Notebook: redesigning a 94-residue minibinder against a RelE-family toxin

Target, a bacterial type II toxin-antitoxin mRNA interferase of the RelE/StbE family: MIIHVHRRFKKRYVKLSPFLREKIDRVIMLFEQTPFAPSLCNHALVGALKDKRAISVTSDIRIIYEMEGEHAVVLFLDVGRHGQVYK
Starting minibinder: SEAEEQAREDRINLATFERHMSAFRQTAVALRQGGNRRRDLRRLRRILRAIERVIRDSRLSPKLRRFMERQKRKAEAFLAAGGKGGIFDLLPDN

Computed backbone of the complex, before any changes:
């Protein structure tokens, strides 16, 4: 799995608390090994975010991503509260 | 054809390289979590040498070689900083 990071994701990530950044790092470690692990709640999105997917960091914090070739290439697009990233 | 064989070799070599990069990232996070710092730094150096071997010993397209060299330089910078960077310093930018 090759992971890329969109500029928006990085910009939002660096503004998050150290606690949330640590949690995101652990989520990415888990995602890299097991992208469909139950705790990630990985699911396809619909509507304007068709062809994107979401995984959970906390009950409220989501990562939005897209993939190629069954997770051969992954681009992390955005991170934040579900109301912010689903717009 | 030569192009098809190169694409096949690139796919195989990229898969091997990414396994090493994944191990590097996992060890980098473990280091930051405060485990055994000396052991984790030794593991990172060992993985970096494995990355160097893939780049040196593999037949790579020019584009894939440039990608792997960029990722290697990020791993080198991470170690030169004493393992104090974050995981996103090790990920490709676009």
């Amino acid at each position: 799995m090759i992971i890329h990071v969109h500029r928006r994701f990085k910009k939002r990530y660096v503004k998050l608390s150290p606690f949330l950044r640590e949690k995101i790092d652990r989520v990415i470690m888990l995602f890299e090994q097991t992208p469909f692990a139950p705790s990630l709640c990985n699911h396809a999105l619909v509507g304007a975010l068709k062809d994107k997917r979401a995984i959970s960091v906390t009950s409220d914090i989501r990562i939005i991503y897209e993939m190629e070739g069954e997770h051969a290439v992954v681009l992390f697009l955005d991170v934040g509260r579900h109301g912010q990233v689903y717009k | 054809s030569e192009a098809e064989e190169q694409a096949r070799e690139d796919r195989i070599n990229l898969a091997t390289f990414e396994r090493h990069m994944s191990a590097f990232r996992q060890t980098a996070v473990a280091l930051r979590q405060g485990g055994n710092r000396r052991r984790d730094l030794r593991r990172l150096r060992r993985i970096l040498r494995a990355i160097e071997r893939v780049i040196r010993d593999s037949r790579l397209s020019p584009k894939l070689r440039r990608f792997m060299e960029r990722q290697k330089r990020k791993a080198e910078a991470f170690l030169a900083a004493g393992g104090k960077g974050g995981i996103f310093d090790l990920l490709p930018d676009n």

Toxins of this family cut messenger RNA and are held in check by a partner antitoxin. The site had two parts: the target's first strand, I2 to V5, and a helical face running from R7 to Y13 and from P18 to Q33. That face mixed nonpolar residues (F9, Y13, I24, I28, M29) with acidic ones (E22, D25, E32).

The starting binder met it with helix 1 and its C-terminal tail. On helix 1, L14 and E18 sat by I2, S22 hydrogen-bonded to E32 and Q33, R25 and R32 formed salt bridges with E32 and D25, and Q26 and V29 lay against M29. In the tail, F88 filled a groove lined by V5, F9, Y13, I24 and I28, while L91, P92 and N94 ran along the strand. The structures and the shifts in binding reported here were all computed by a model that scores predicted interfaces; none was measured. Each step was compared with the best design so far, called the reference.

Step 1 was Q26F, on helix 1 of the binder, where Q26 rested against the target's M29. Predicted affinity was about unchanged, and the starting design stayed the reference. F26 kept M29 and also reached Q33, while N94 in the tail lost its touch on H4. The ring probably added little because M29 was already covered.

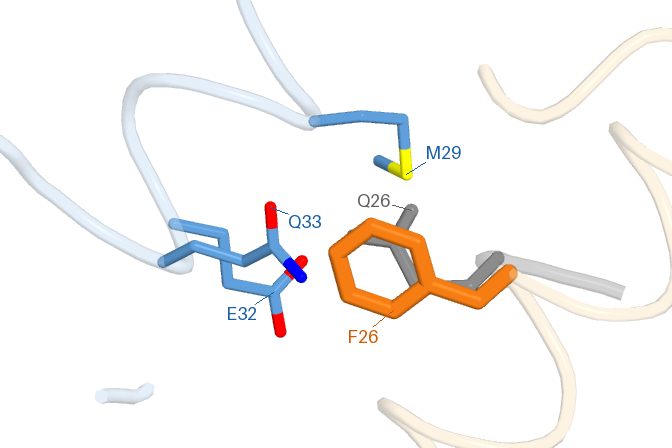
Close-up of Q26F, with the old side chain gray, the new one orange and the target's M29, E32 and Q33 blue. These views use one predicted model apiece and draw its polar contacts as dashes; some don't hold up in repeat predictions, and the text doesn't count them.

Step 2 was L91V, in the tail, where L91 lay against I3 and V5 of the target strand. Predicted binding was weaker, so the reference was kept. The model found no dependable placement for V91. The shorter side chain probably covered the strand less well.

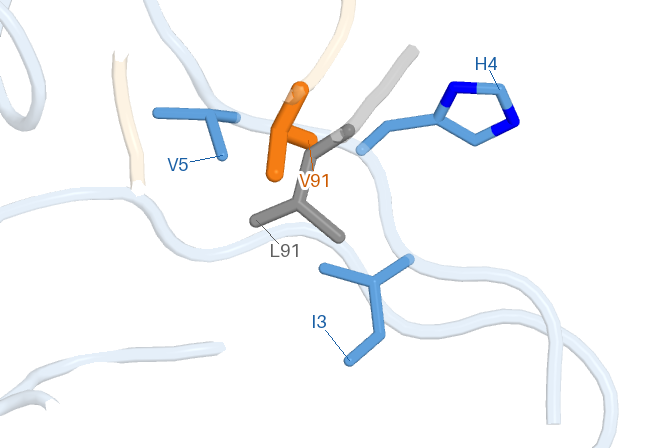
Close-up of L91V beside the target's I3, H4 and V5.

Step 3 was R25Q, in the middle of helix 1, where R25 formed a salt bridge with the target's E32. The mutation brought a predicted loss and was dropped. Q25 had no reliable contact in the model. Glutamine is uncharged, so it could not replace the salt bridge, which probably explains the drop.

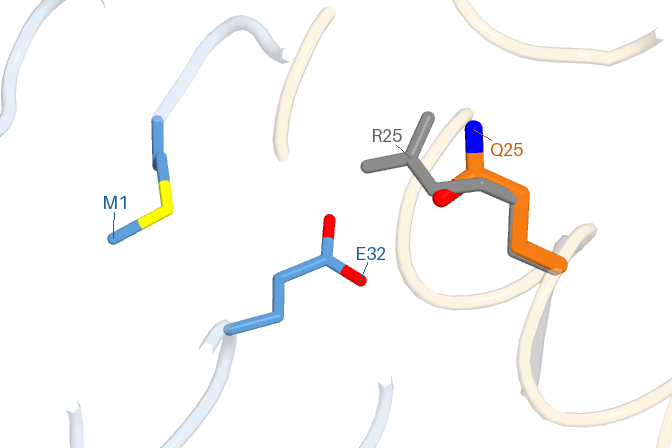
Close-up of R25Q, laid onto the earlier design's pose, with the target's M1 and E32.

Step 4 was P92N, in the tail, where P92 touched I3 and H4 and its backbone hydrogen-bonded to that of V5. This made no real difference to predicted affinity, and the reference stood. N92 still touched I3 and H4, and its backbone bonded to those of both I3 and V5. Its side chain also hydrogen-bonded to the backbone of I3. The strand pairing survived, which may be why little changed.

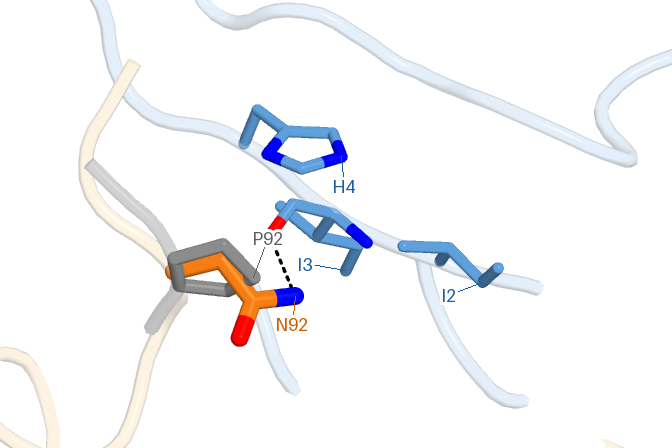
Close-up of P92N beside the target's I2, I3 and H4.

Step 5 was F67S, on helix 3, where F67 only grazed the target's I2 and H4. It was expected to hurt binding, and the reference did not change. S67 had no dependable contact. Swapping a large aromatic for a small polar side chain removed nonpolar surface, though such slight contacts do not fully explain the loss.

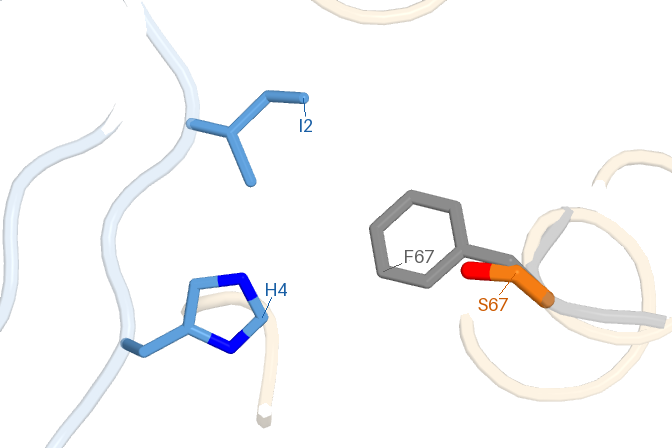
Close-up of F67S, laid onto the earlier design's pose, with the target's I2 and H4.

Step 6 was F88Y, in the tail, where F88 occupied the groove formed by V5, F9, Y13, I24 and I28. Predicted binding came out weaker, and F88 was retained. The model could not place Y88 with confidence. The added hydroxyl was probably unwelcome among mostly nonpolar neighbors.

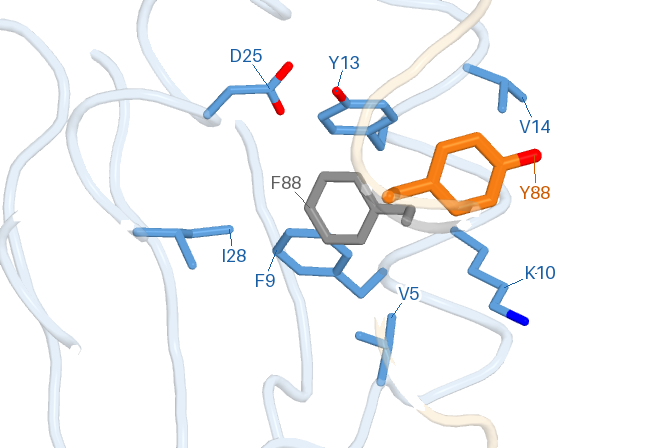
Close-up of F88Y with the target's V5, F9, K10, Y13, V14, D25 and I28.

Step 7 paired S22D with P92L. On helix 1, S22 hydrogen-bonded to E32 and Q33; in the tail, P92 touched I3 and H4 and paired with V5 through its backbone. Together they gave a predicted loss, and neither was carried forward. Neither new residue had a trustworthy contact. An acidic side chain near E32 would be expected to meet repulsion, but the pair could not show which mutation did the harm.

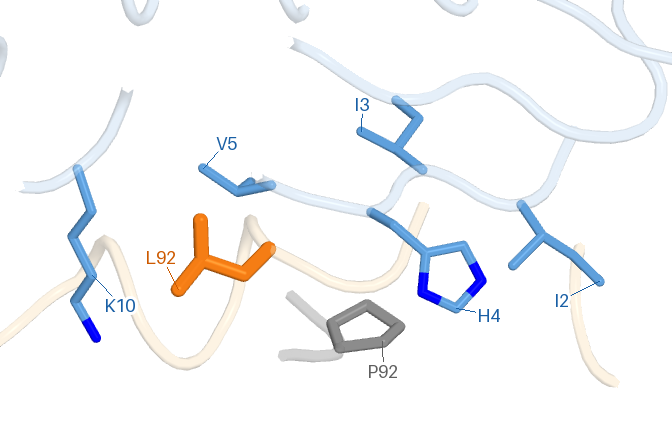
Close-up of P92L, laid onto the earlier design's pose, with the target's I2, I3, H4, V5 and K10.

Step 8 was E18M, on helix 1, where E18 lay against M1 and I2 but also sat near the like-charged E32. Predicted affinity was lower, and E18 stayed. M18 had no settled contact. Removing a negative charge near E32 might have been expected to help, so the contacts do not explain this result.

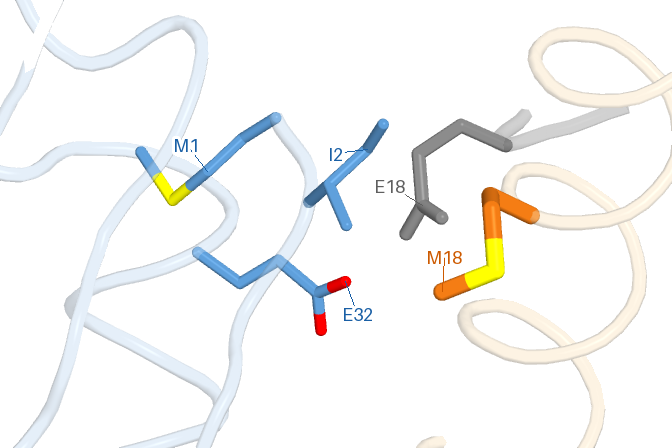
Close-up of E18M with the target's M1, I2 and E32.

Step 9 was R25Y, at the helix 1 position whose arginine bridged to E32. This too was a predicted loss, and the reference was unchanged. Y25 found no firm contact. Like glutamine, tyrosine lacks the positive charge that E32 had been paired with, and its ring did not make up for that.

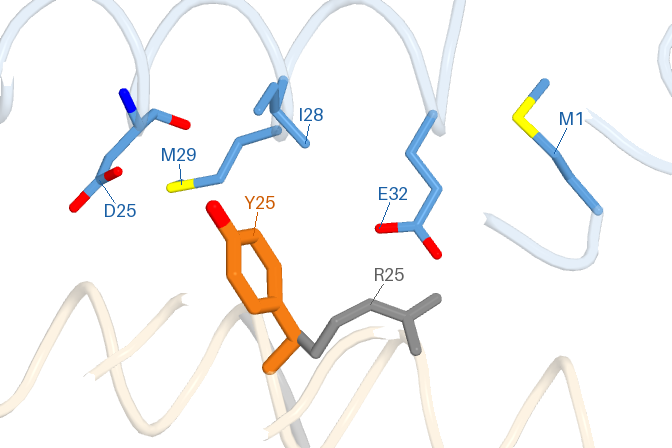
Close-up of R25Y, laid onto the earlier design's pose, with the target's M1, D25, I28, M29 and E32.

Step 10 was F88V, in the groove where F88 touched V5, F9, Y13, I24 and I28. The predicted gain was large, and the design with V88 became the new reference. V88 touched only F9 and Y13, while the backbone of neighboring I87 gained a hydrogen bond to D25. E18 lost M1, and N94 lost H4. Valine is nonpolar and smaller, so it may have let the tail settle better, but the contacts alone do not account for so large a gain.

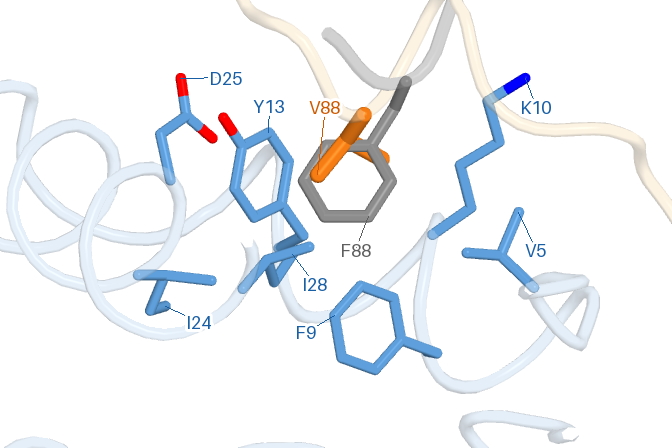
Close-up of F88V with the target's V5, F9, K10, Y13, I24, D25 and I28.

Step 11 was V88E, replacing the valine that sat against F9 and Y13. Predicted binding was far weaker, and V88 was kept. E88 had no confident placement. A charged side chain is a poor match for a largely nonpolar groove, the likely reason for the fall.

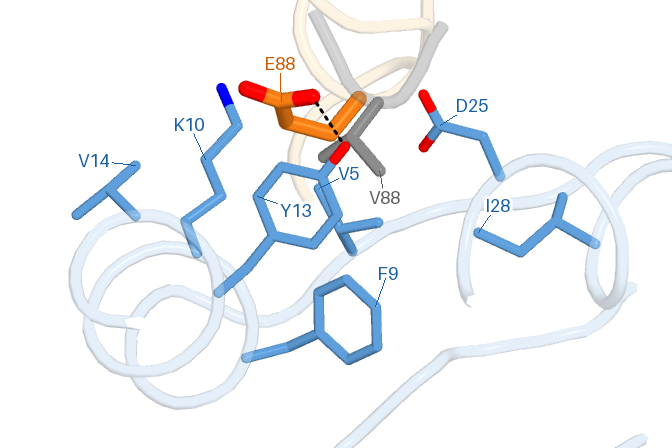
Close-up of V88E with the target's V5, F9, K10, Y13, V14, D25 and I28.

Step 12 combined I87K and P92T, both in the tail. I87 touched D25, I28 and M29 and hydrogen-bonded to D25 through its backbone; P92 touched I3 and H4 and paired with V5. The pair was expected to hurt badly, and the reference held. Neither K87 nor T92 was placed reliably. Lysine gave up nonpolar contact with I28 and M29, a plausible cause, but the two effects were not separated.

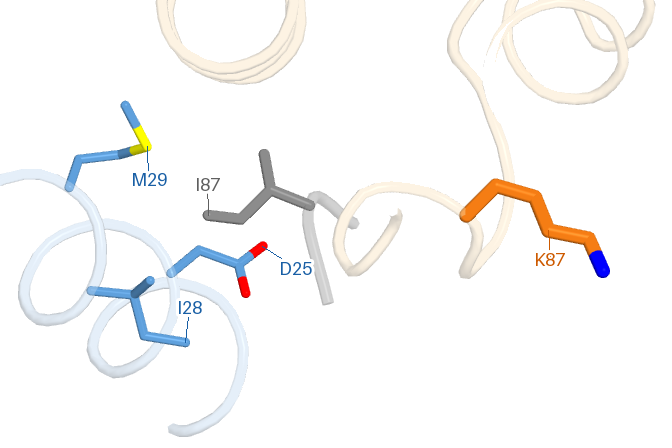
Close-up of I87K, laid onto the earlier design's pose, with the target's D25, I28 and M29.

Step 13 combined V29F, on helix 1, with N94Q, at the end of the tail. V29 lay against M29; N94 touched L75 and paired with V5 through its backbone. Predicted affinity was higher, and both mutations entered the reference. F29 spread over D25, R26 and M29. Q94 kept L75 and the V5 pairing and touched H4. The larger ring covered more of the target helix, which may have helped, but the gain belongs to the pair.

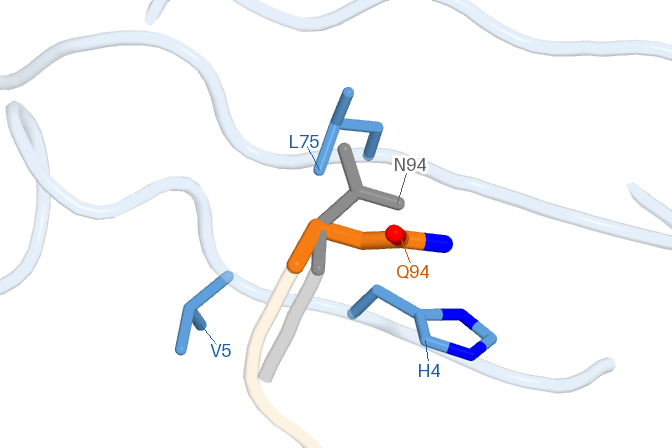
Close-up of N94Q with the target's H4, V5 and L75.

Step 14 was G86W, at the start of the tail, where G86 made only a marginal contact with D25. A further predicted gain followed, and W86 joined the reference. It lay against Y13, P18, R21 and E22. A broad aromatic side chain probably buried surface that glycine, having no side chain, had left open.

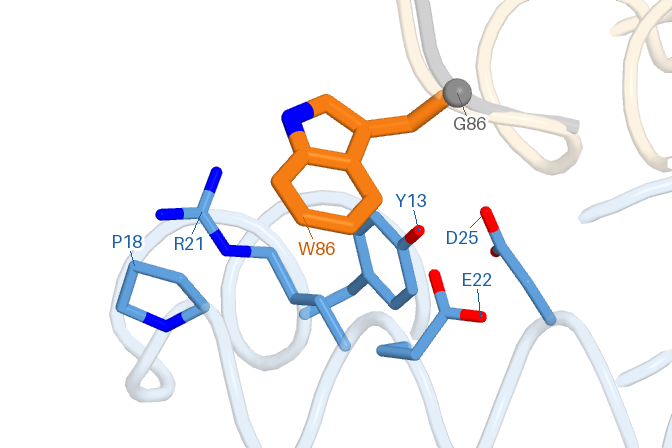
Close-up of G86W with the target's Y13, P18, R21, E22 and D25.

Step 15 was L91W, where L91 touched I3, V5 and I28. Predicted binding fell sharply, and L91 was kept. W91 still met I3 and I28 but not V5. Elsewhere, R25 lost M29, and R32 lost its salt bridge with E22. W86 reached K10 and V14, without making up the difference. Tryptophan was probably too bulky here.

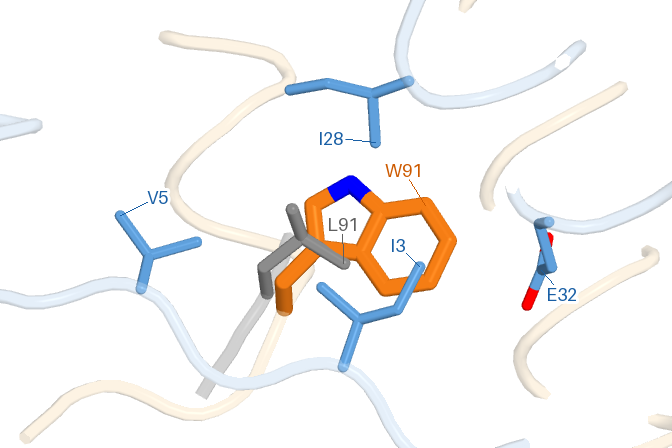
Close-up of L91W with the target's I3, V5, I28 and E32.

Step 16 combined Q33S and P92V. On helix 1, Q33 hydrogen-bonded to the target's E22; P92 touched I3 and H4 and paired with V5. Predicted affinity hardly moved, and the reference remained as it was. S33 had no lasting contact, while V92 touched H4 and paired through its backbone with I3 and V5. The preserved strand pairing may have offset the lost hydrogen bond.

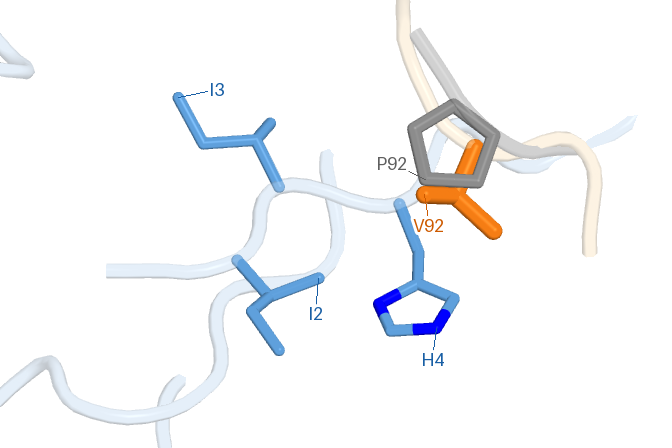
Close-up of P92V with the target's I2, I3 and H4.

Step 17 was D89A, in the tail, where D89 formed a salt bridge with K10. The model predicted no meaningful change, and D89 stayed in the reference. A89 had no steady contact with the target. The salt bridge apparently contributed little, perhaps because it was exposed to water.

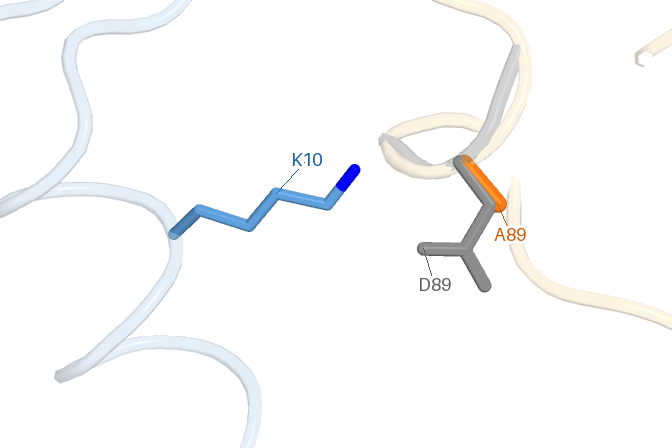
Close-up of D89A beside the target's K10.

Step 18 was V88F, at the groove position where V88 touched F9, K10 and Y13. Predicted binding was about equal, so V88 was retained. F88 reached V5, F9, Y13 and I28, and its backbone hydrogen-bonded to D25. In exchange, W86 lost Y13, S22 lost its bond to E32, and D89 lost K10. These gains and losses may have roughly cancelled.

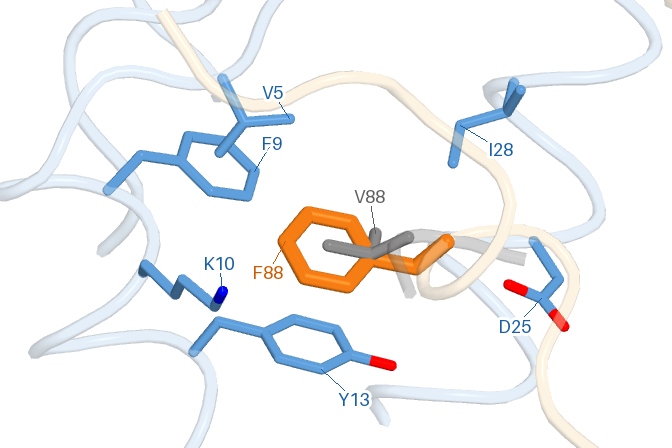
Close-up of V88F with the target's V5, F9, K10, Y13, D25 and I28.

Step 19 was P92L, made alone, where P92 touched I3 and H4 and paired with V5. It brought no clear predicted gain or loss, and the reference stood. L92 touched H4 and paired through its backbone with I3 and V5. The E18 side chain hydrogen-bonded to the backbone of I3, but R25 lost M29 and D89 lost K10. Once more the strand pairing held, which probably kept the balance.

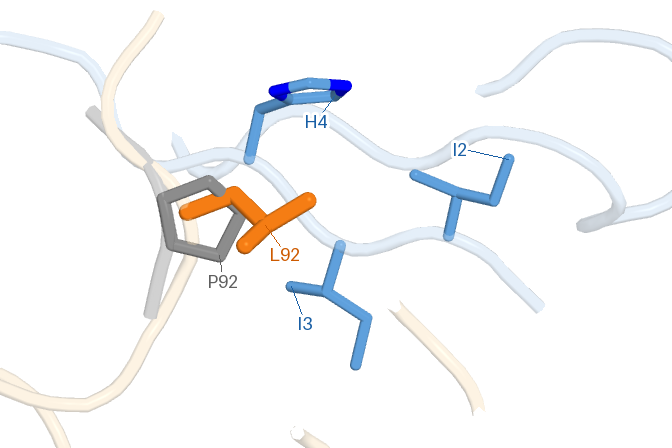
Close-up of P92L with the target's I2, I3 and H4.

The best design overall was the reference from step 14, carrying V29F, G86W, F88V and N94Q. Its predicted binding was far stronger than that of the starting design.

Final minibinder: SEAEEQAREDRINLATFERHMSAFRQTAFALRQGGNRRRDLRRLRRILRAIERVIRDSRLSPKLRRFMERQKRKAEAFLAAGGKGWIVDLLPDQ

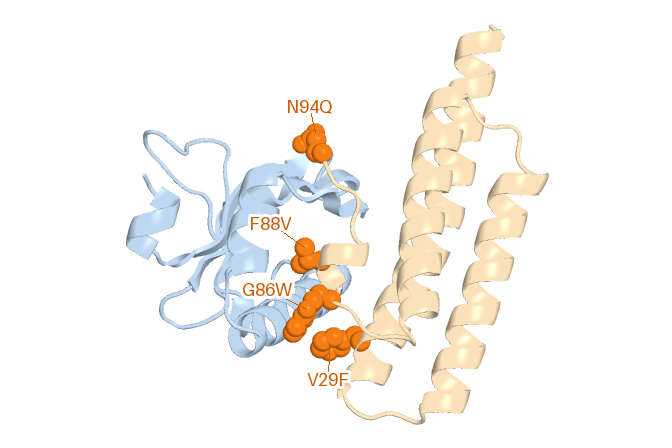
The whole final complex, target pale blue and binder pale orange, with the side chains that differ from the start, F29, W86, V88 and Q94, as orange spheres.

Taken together, the predictions favored a binder that combined a nonpolar tail with a charged helix. In the tail, position 88 wanted a nonpolar side chain against F9 and Y13. Valine gave the large gain over phenylalanine in the starting design, yet the two were about equal once the other changes were in place; tyrosine and glutamate were both disfavored. Position 91 favored leucine, with valine and tryptophan each predicted to be worse. Position 86 favored a broad aromatic over Y13 and P18.

Position 92 was tolerant: asparagine and leucine changed little on their own, as did valine alongside Q33S. What these variants shared was backbone pairing with the target strand, the feature to protect. Isoleucine at 87 is worth keeping, though lysine there was tried only together with P92T.

On helix 1, position 25 wanted a positive charge facing E32. R32, beside E22 and D25, fits the same pattern but was never varied. E18 was also worth keeping, for reasons the contacts left unclear. Phenylalanine at 29 and glutamine at 94 were favored as a pair, with their shares unknown. Outside these two regions, F67 on helix 3 was better left alone.

The things to avoid were polar or charged groups in the groove at 88, loss of the positive charge at 25, and a change of size at 91. A new acidic residue near E32 also looks risky, though S22D was tested only alongside P92L. The salt bridge from D89 to K10 appeared expendable.